The target was COMM domain-containing protein 3 from Dictyostelium discoideum. The site was a mostly helical surface, with aromatic side chains among charged ones and a lysine-bearing loop alongside. The binder was a 123-residue nanobody. Every structure and binding outcome here was computed, not measured.

Target sequence: MNLSEDVLKGIETLSDEKLINDSVFKHIIDTCFLVILKKKTESDLFDNKAVSSVDTIALKQTFSAFIVFILESMKINYDQSSISDLLEEHKLSSSRIDFISNYFKEYRVAIRKHLSVTNFHFPHIIDVNWRLDLFMKSNAVEKLNTPVYLINLTTEQEENVKGKVQFAATLDQLQDLVFKLRDAQKQIERSSIKS

Starting nanobody: EVQLVESGGGVVQPGRSLRLSCAASGFTFSNYFMHWVRQAPGKGLEWIGNITLFGSTDYNPSLKSLVTISRDDSTNTLYLQMNSLRAEDTAIYYCARGLLADDSGGLSPDEYWGKGTLVTVSS

A model of the two together, with the target as the first chain:
């Protein structure tokens, strides 16, 4: 991993337990990961009383540096031991390294998918609802009493444009769909790693 | 040894509220993401939401207005508050300790789940 001097200085600031107490440290890490996932914004960094004790410039520099660290770690597929070794080299305590490592473990896949999908401009599936319909009518009499799942996919395109995809599937068709989607997901993950 | 014990389930009338608890032991609770998951009769697992080590929450969008997850690290307890319960909320509710990221991603059903607590919404 090749990080700039400014990024490395920002990471080392997280090791200074007098400047960055544990509450501030945890808030910075939590906010960094959630901003990358679009679940928080940079302003959320300042909406916590704990950060009032920290110089605003130092806080912004450390926040920005750690975001770069996360993104570079994902770009080169840095594993958990490599992340831990780098953080230890820059003087973070074992407890702070463990805290950061737990966020990487939880969000690694979500962040990688987020970065991948933004390049394809496809509508995102944001919700899946289904209903089992036990009563089916057909021109062919009792033969179609087989349960059918009514699947509703709620989608979102950029700028909060919402859509719906609705279809009916038997259990066999749904299982086949799930299998094909998992296979496609694995192909996307392999392509992202190799590219 | 890691233990997660859910409680607070039972029979409840539609429209009522219910609070579930998950008592954790055998690990440093404050170091882990915690999740709530449910399974309705004859259905697959449905993720309800999670809470981060710092206390930030994320929810299944279909349940977001009905549920609130909280944690108390001083008592090693995870909570799920459910409001305006419906018959379709009848399920076994599980708490789960953090997920290991893997090639396939998503929720691991492995060894760090509780036994679950049954919630039955019925008049």
């Amino acid at each position: 991993m090749n990080l700039s001097e400014d990024v490395l200085k920002g990471i080392e600031t997280l090791s200074d337990e007098k400047l960055i107490n544990d509450s501030v440290f945890k808030h910075i890490i939590d906010t960094c990961f959630l901003v990358i996932l679009k679940k928080k914004t940079e302003s959320d960094l300042f909406d916590n009383k704990a950060v009032s004790s920290v110089d605003t410039i130092a806080l912004k520099q450390t926040f920005s540096a750690f975001i770069v660290f996360i993104l570079e770690s994902m770009k080169i597929n840095y594993d958990q031991s490599s992340i831990s070794d780098l953080l230890e080299e820059h003087k973070l305590s074992s407890s702070r390294i463990d805290f950061i490592s737990n966020y990487f473990k939880e969000y690694r896949v979500a962040i990688r998918k987020h970065l991948s999908v933004t390049n394809f401009h496809f509508p995102h599936i944001i919700d899946v609802n289904w209903r089992l319909d036990l009563f089916m009518k057909s021109n062919a009499v009792e033969k179609l009493n087989t349960p059918v799942y009514l699947i509703n996919l709620t989608t979102e395109q950029e700028e909060n444009v919402k859509g719906k995809v609705q279809f009916a599937a038997t259990l066999d068709q749904l299982q086949d769909l799930v299998f094909k989607l998992r296979d496609a997901q694995k192909q996307i993950e392999r392509s992202s790693i190799k590219s | 040894e890691v233990q997660l014990v859910e409680s607070g389930g039972g029979v409840v009338q539609p429209g009522r509220s219910l609070r579930l608890s998950c008592a954790a032991s055998g690990f440093t609770f404050s170091n882990y993401f915690m999740h709530w998951v449910r399974q309705a009769p004859g259905k697959g697992l449905e993720w309800i939401g999670n809470i981060t080590l710092f206390g930030s929450t994320d929810y299944n969008p279909s349940l977001k207005s009905l549920v609130t997850i909280s944690r108390d690290d001083s008592t090693n307890t995870l909570y799920l508050q459910m409001n305006s319960l419906r018959a379709e909320d009848t399920a076994i509710y599980y708490c789960a300790r953090g997920l290991l990221a893997d090639d396939s991603g998503g929720l691991s059903p492995d060894e760090y789940w509780g036994k679950g607590t049954l919630v039955t919404v019925s008049s």

Numbering is sequential along each chain and follows no antibody scheme. Each trial mutated the incumbent, the best design so far, and was judged against it. Only improvements were carried forward.

## Trial 1: M34I

M34, in the binder's CDR1, had no steady contact with the target. The predicted outcome for M34I was a gain, making it the incumbent. I34 made no lasting contact either, so any benefit was probably indirect, perhaps through support of the loop.

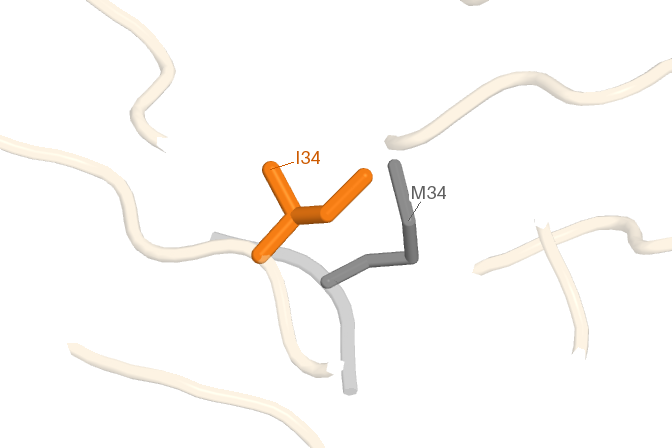
M34I, with the old side chain gray and the new one orange; target residues, blue in other close-ups, are too distant to draw. The close-ups each come from a single predicted structure, whose polar contacts are dashed; the text counts only contacts that most of the models share.

## Trial 2: G106T

Consider G106T, at a CDR3 glycine with no regular target partner. Predicted affinity was neither raised nor lowered, and the incumbent stayed. The threonine found no partner, while binder T52 stopped packing against target Y103.

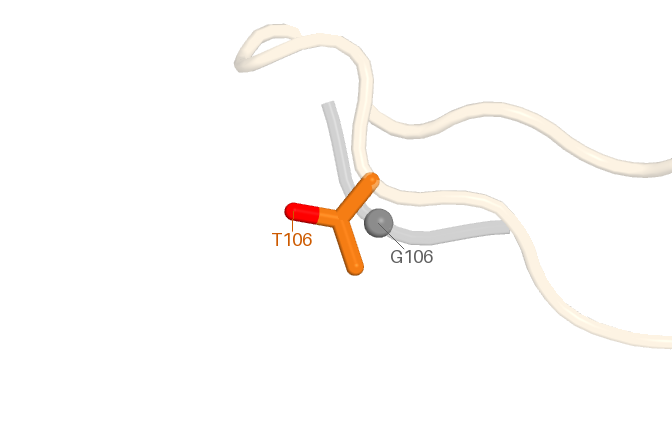
G106T, with no target residue near enough to draw.

## Trial 3: F33Y

F33, in CDR1, rested against target Y103, E106 and Y107. The computed call for F33Y was a large loss. No reliable pose emerged. Tyrosine adds only a hydroxyl, which suggests little tolerance for extra size or polarity here.

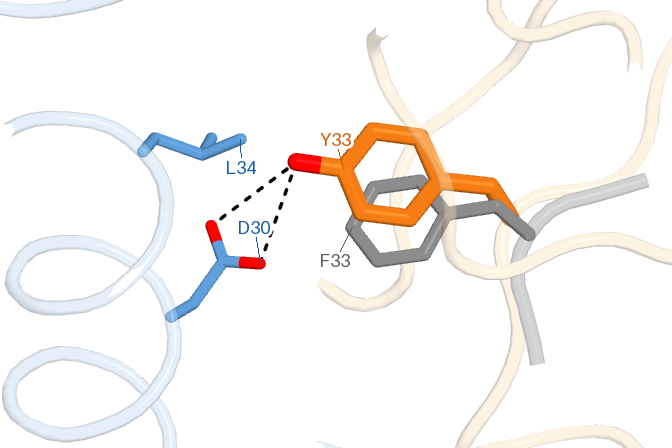
F33Y with target D30 and L34, the old binder overlaid on the new pose.

## Trial 4: F33H

F33H offered the same three target residues a smaller, more polar ring. Once it was made, the binder was expected to grip far more loosely than the incumbent. Its placement was again uncertain. With both a larger and a smaller polar ring failing, phenylalanine's nonpolar character probably mattered.

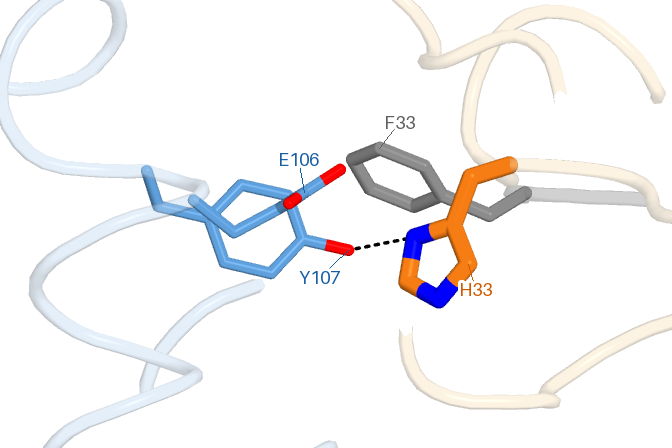
F33H with target E106 and Y107, the old binder overlaid on the new pose.

## Trial 5: F54A/A101T

In CDR2, F54 lay against target K26, H27 and D30, and its backbone hydrogen-bonded to target Y103. A101, in CDR3, had no steady contact. The pair was predicted to come out ahead and became the incumbent.

A54 kept all those contacts except H27, while T101 gained none. The large ring was apparently dispensable, though this trial could not divide the credit between the mutations.

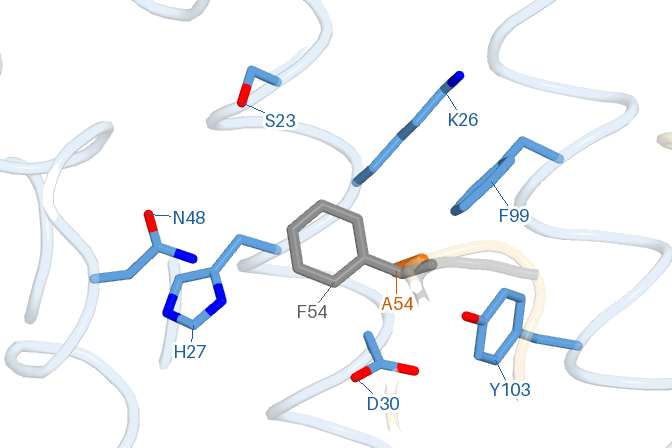
F54A among target residues including K26, H27, D30 and Y103.

## Trial 6: N50V/T52F

In CDR2, N50 grazed target E106 and Y107, and T52 hydrogen-bonded to target D30. The modelled outcome for N50V/T52F was a large loss. No trustworthy pose resulted. Hydrophobic side chains may have been poor neighbours for two carboxylates, or the phenylalanine may have been too big.

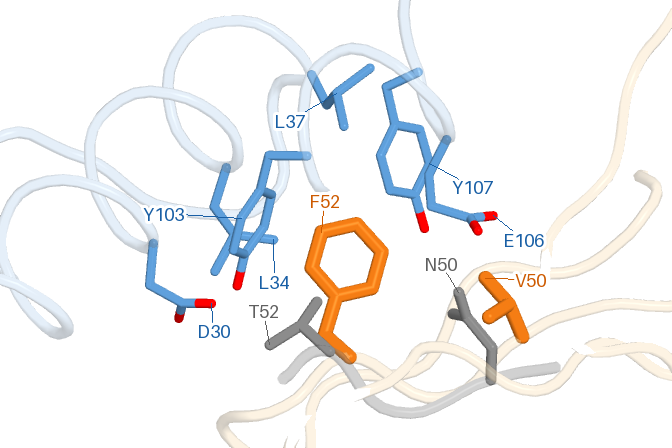
N50V/T52F with target residues including D30, Y103, E106 and Y107.

## Trial 7: H35N

Consider H35N, which changed a CDR1 histidine hydrogen-bonded to target E106. Predicted affinity was lowered. N35 kept that bond, but the backbone of binder L53 lost one to target Y103. Histidine may have held the partners at a more suitable spacing.

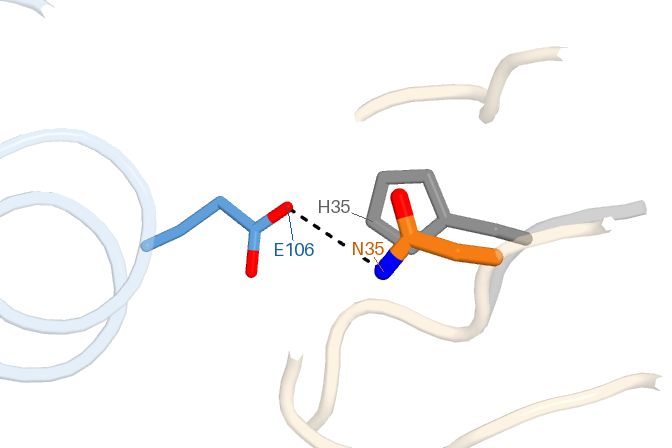
H35N beside target E106.

## Trial 8: G106T

Binder G106 still lacked a steady contact, but the incumbent now carried F54A/A101T. The computed call for G106T was a gain, and it was kept.

T106 itself stayed off the target, yet binder L100 now packed against target Y107, and binder T101 against target V109. Threonine is less flexible than glycine and may have settled CDR3 into a useful shape. Since the same mutation was neutral in trial 2, its value evidently depended on the surrounding sequence.

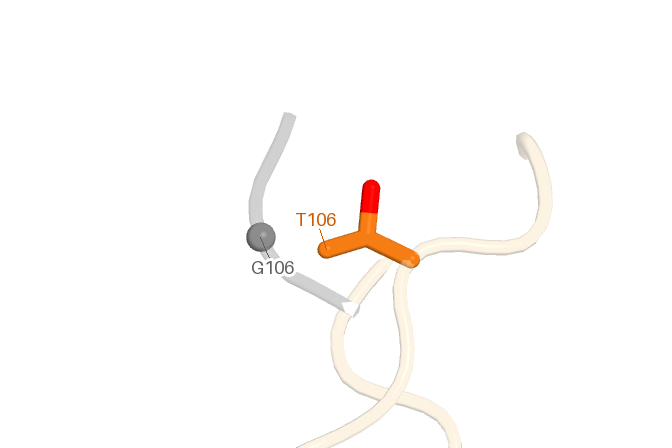
G106T, the old binder overlaid on the new pose, with no target residue in drawing range.

## Trial 9: N50E/L100Y

Binder N50 brushed target E106 and Y107. L100, in CDR3, shared a backbone-to-backbone hydrogen bond with the former and packed against the latter. With N50E/L100Y, the binder was expected to grip more loosely.

E50 hydrogen-bonded to target Y107 but brought a negative charge close to target E106. Y100 had no steady contact, and binder T101 left target V109. Repulsion, lost packing or both probably outweighed new CDR3 bonds to target K113.

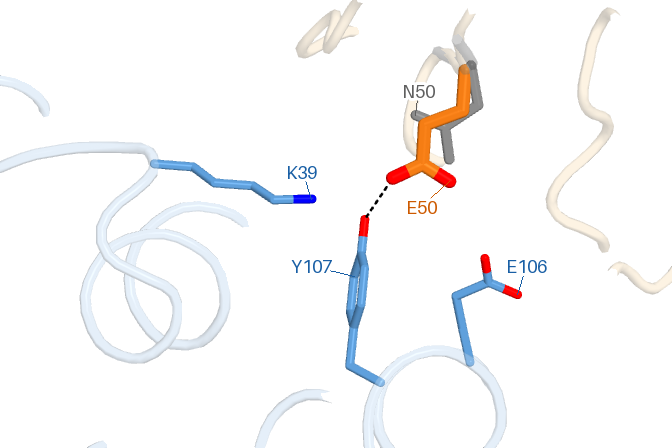
N50E with target K39, E106 and Y107.

## Trial 10: D58Q/G98H

D58, in CDR2, packed against target K39 and formed a salt bridge with it. G98, in CDR3, only just reached target E106. D58Q/G98H was predicted to fall far behind the incumbent.

Q58 hydrogen-bonded to target Y107 and H98 to target E106, but the salt bridge disappeared, as did the packing of binder L100 and T101. The new bonds seem to have been poor compensation, and either mutation could have been responsible.

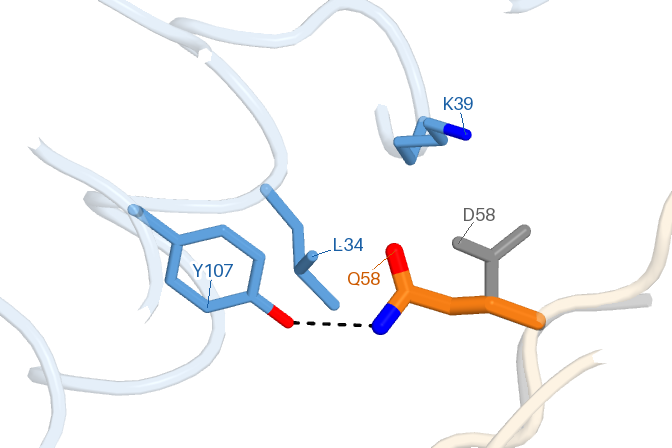
D58Q with target L34, K39 and Y107.

## Trial 11: G98N

G98N changed only the glycine that skimmed target E106. The predicted outcome was a large loss. N98 found no steady partner, and binder D58, L100 and T101 lost their packing, despite new contacts from CDR1 and CDR2. This position may need glycine's small size or backbone freedom, which would also fit trial 10.

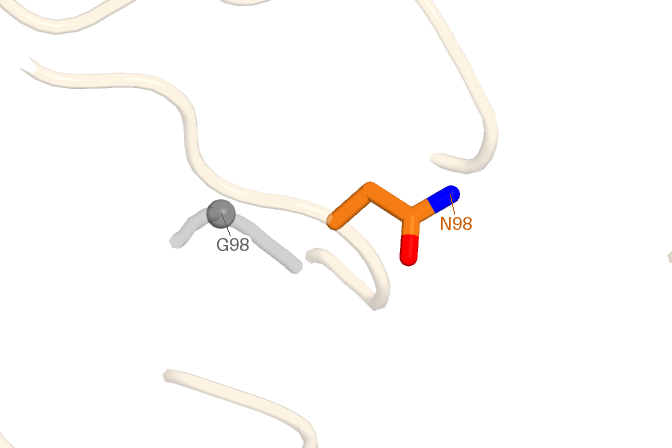
G98N, with no target residue close enough to show.

## Trial 12: A54H/D103L

Consider A54H/D103L. Binder A54 touched target K26 and D30, while D103, in CDR3, hydrogen-bonded to target H114 and, through its backbone, to target K39. Modelled affinity was about unchanged, so the incumbent stayed.

H54 added contact with target H27, L103 packed against target L37 and H114, and binder D102 gained a salt bridge to target K113. These additions may have roughly balanced the lost hydrogen bonds.

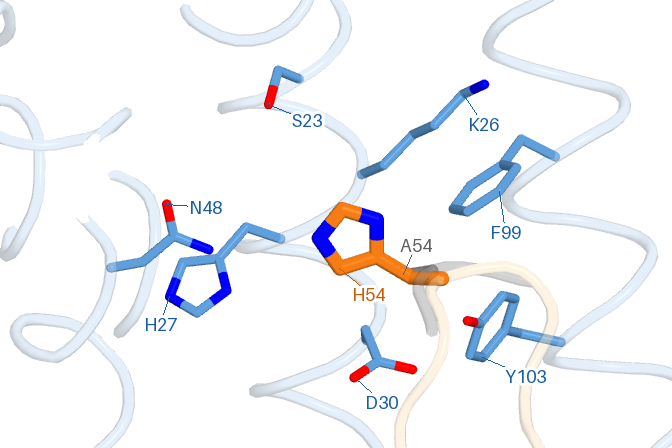
A54H among target residues including K26, H27, D30 and Y103.

## Trial 13: T52S/T106D

Binder T52 both packed against and hydrogen-bonded to target D30, whereas binder T106 had no steady partner. The computed call for T52S/T106D was a loss.

S52 kept only the hydrogen bond, and D106 stayed off the target. CDR3 gained polar contacts with target K113 but gave up its packing on target Y107 and V109. The missing methyl group at 52, a shifted CDR3 or both could explain the result.

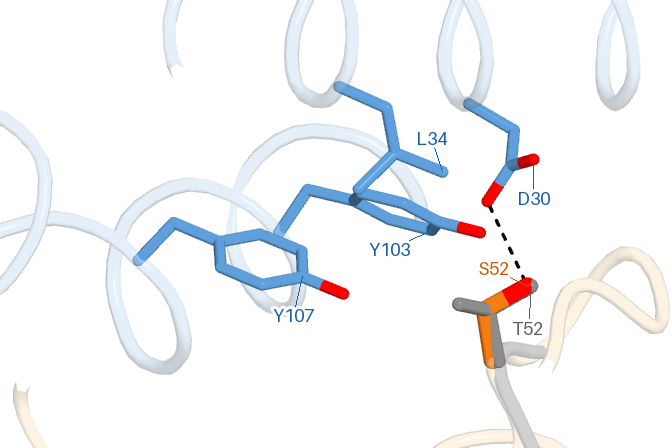
T52S with target D30, L34, Y103 and Y107.

## Trial 14: A54G

A54G removed the methyl group from the residue resting against target K26 and D30. Once it was made, the binder was expected to hold on less tightly.

G54 retained the backbone bond to target Y103 but lost its packing. Binder L100 and T101 lost theirs too, although new salt bridges formed elsewhere. A side chain here, even a small one, probably supplied useful contact or stiffness.

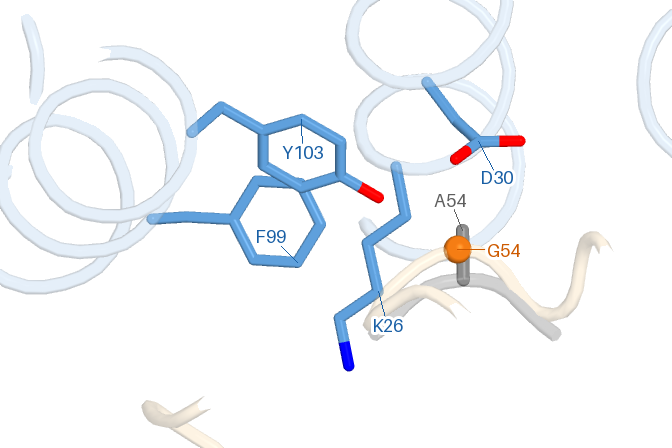
A54G with target K26, D30, F99 and Y103.

## Trial 15: S56Q

S56, in CDR2, hydrogen-bonded to both target D30 and K40. S56Q was predicted to come out behind the incumbent. Glutamine leaned against D30 and made neither bond, probably because it was too long for a spot that suited serine's hydroxyl.

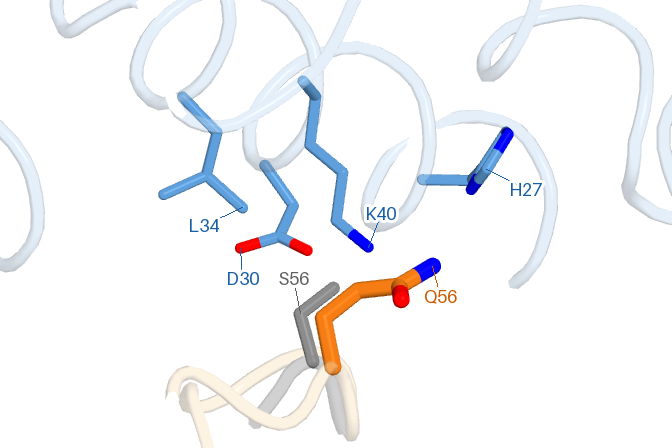
S56Q with target H27, D30, L34 and K40.

## Trial 16: F33H/D102E

Binder F33 sat against target Y103, E106 and Y107, and D102, in CDR3, against target K113. The modelled outcome for F33H/D102E was a large loss.

H33 traded target Y107 for N102, E102 only grazed target V109 and S195, and binder A54 lost its backbone bond to target Y103. F33H had fared as badly alone, making it the likelier cause, though D102E was never isolated.

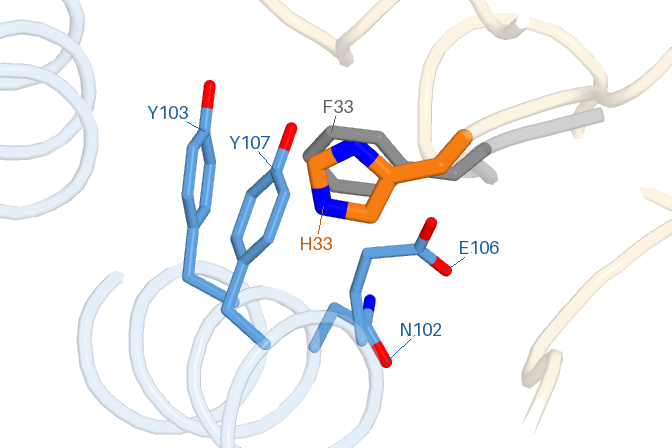
F33H with target N102, Y103, E106 and Y107, the old binder overlaid on the new pose.

## Trial 17: T101A

Consider T101A, which restored the starting alanine where threonine packed against target V109. Predicted affinity was lowered. A101 made no steady contact, and binder L100 came off target Y107. This isolated a contribution from T101 in this background, probably its own packing plus support for its neighbour.

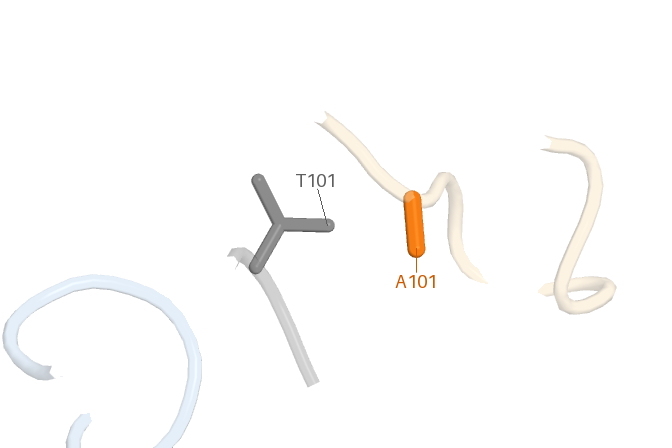
T101A, the old binder overlaid on the new pose, with no target residue near enough to draw.

## Trial 18: L53P/A54Y

In CDR2, L53 nestled against target F99 and Y103, and A54 against target K26 and D30. The computed call for L53P/A54Y was a large loss.

P53 still touched both aromatics, and Y54 hydrogen-bonded to target H27 and N48. However, the backbone bond from position 54 to target Y103 vanished, along with the packing of binder L100 and T101. Proline may have distorted the loop, but tyrosine could share the blame.

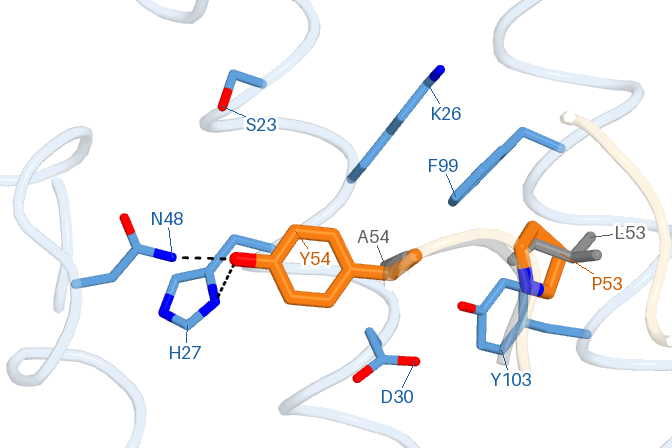
L53P/A54Y among target residues including H27, N48, F99 and Y103.

## Trial 19: F33Y/L100Y

Binder F33 and L100 both contacted target E106 and Y107, with F33 also reaching target Y103. Once both became tyrosine, the binder was expected to grip far more loosely. There was no dependable pose to inspect, but the result echoed F33Y alone, so the share due to L100Y remained unknown.

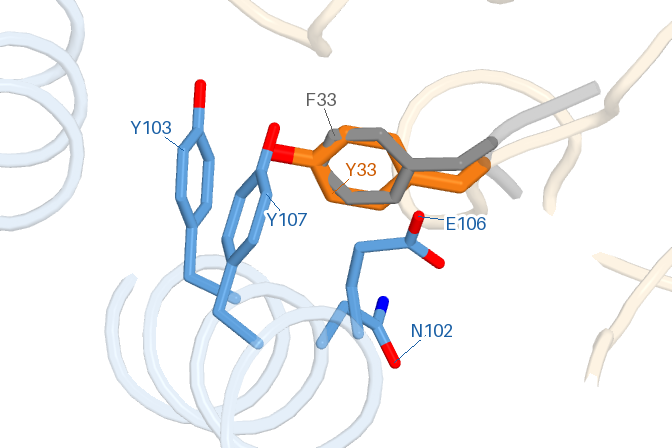
F33Y with target N102, Y103, E106 and Y107.

## The best design

The overall best came from trial 8 and carried M34I/F54A/A101T/G106T. It was predicted to bind far better than the start, with a confidently modelled interface.

Final sequence: EVQLVESGGGVVQPGRSLRLSCAASGFTFSNYFIHWVRQAPGKGLEWIGNITLAGSTDYNPSLKSLVTISRDDSTNTLYLQMNSLRAEDTAIYYCARGLLTDDSGTLSPDEYWGKGTLVTVSS

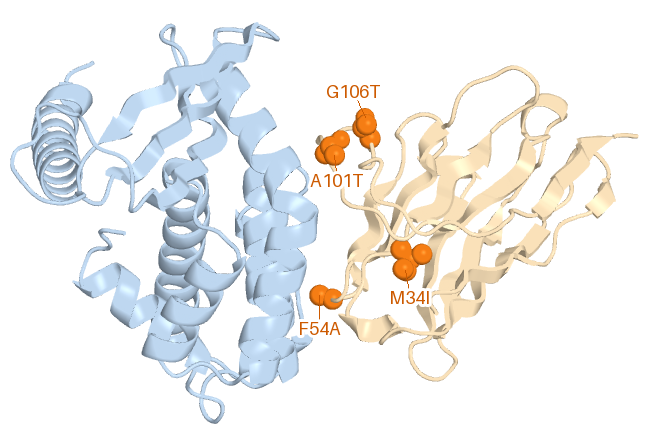
The whole final complex, with the target pale blue, the binder pale orange and side chains that differ from the start as orange spheres.

## What this target wants

The predictions favored nonpolar side chains against the target's aromatic patch of F99, Y103 and Y107: phenylalanine at binder position 33 and leucines at 53 and 100. Around these they favored well-fitted polar partners, with binder H35 meeting target E106, binder T52 and S56 meeting target D30, and binder S56 and D58 meeting target K40 and K39, respectively. Positions 52, 53, 58 and 100 were changed only in pairs, so their individual needs are less certain.

Alanine was enough at binder position 54, with its backbone bonded to target Y103. In CDR3, the predictions preferred glycine at 98 and threonines at 101 and 106, a combination that accompanied packing on target Y107 and V109. Binder I34 and T106 helped without any steady target contact.

The predictions argued against polar rings at binder position 33, asparagine at 35 or 98, glycine at 54 and glutamine at 56. More tentatively, they disfavored a negative charge at 50, bulk at 52 and proline at 53. New polar contacts elsewhere did not rescue any variant that lost the CDR3 packing.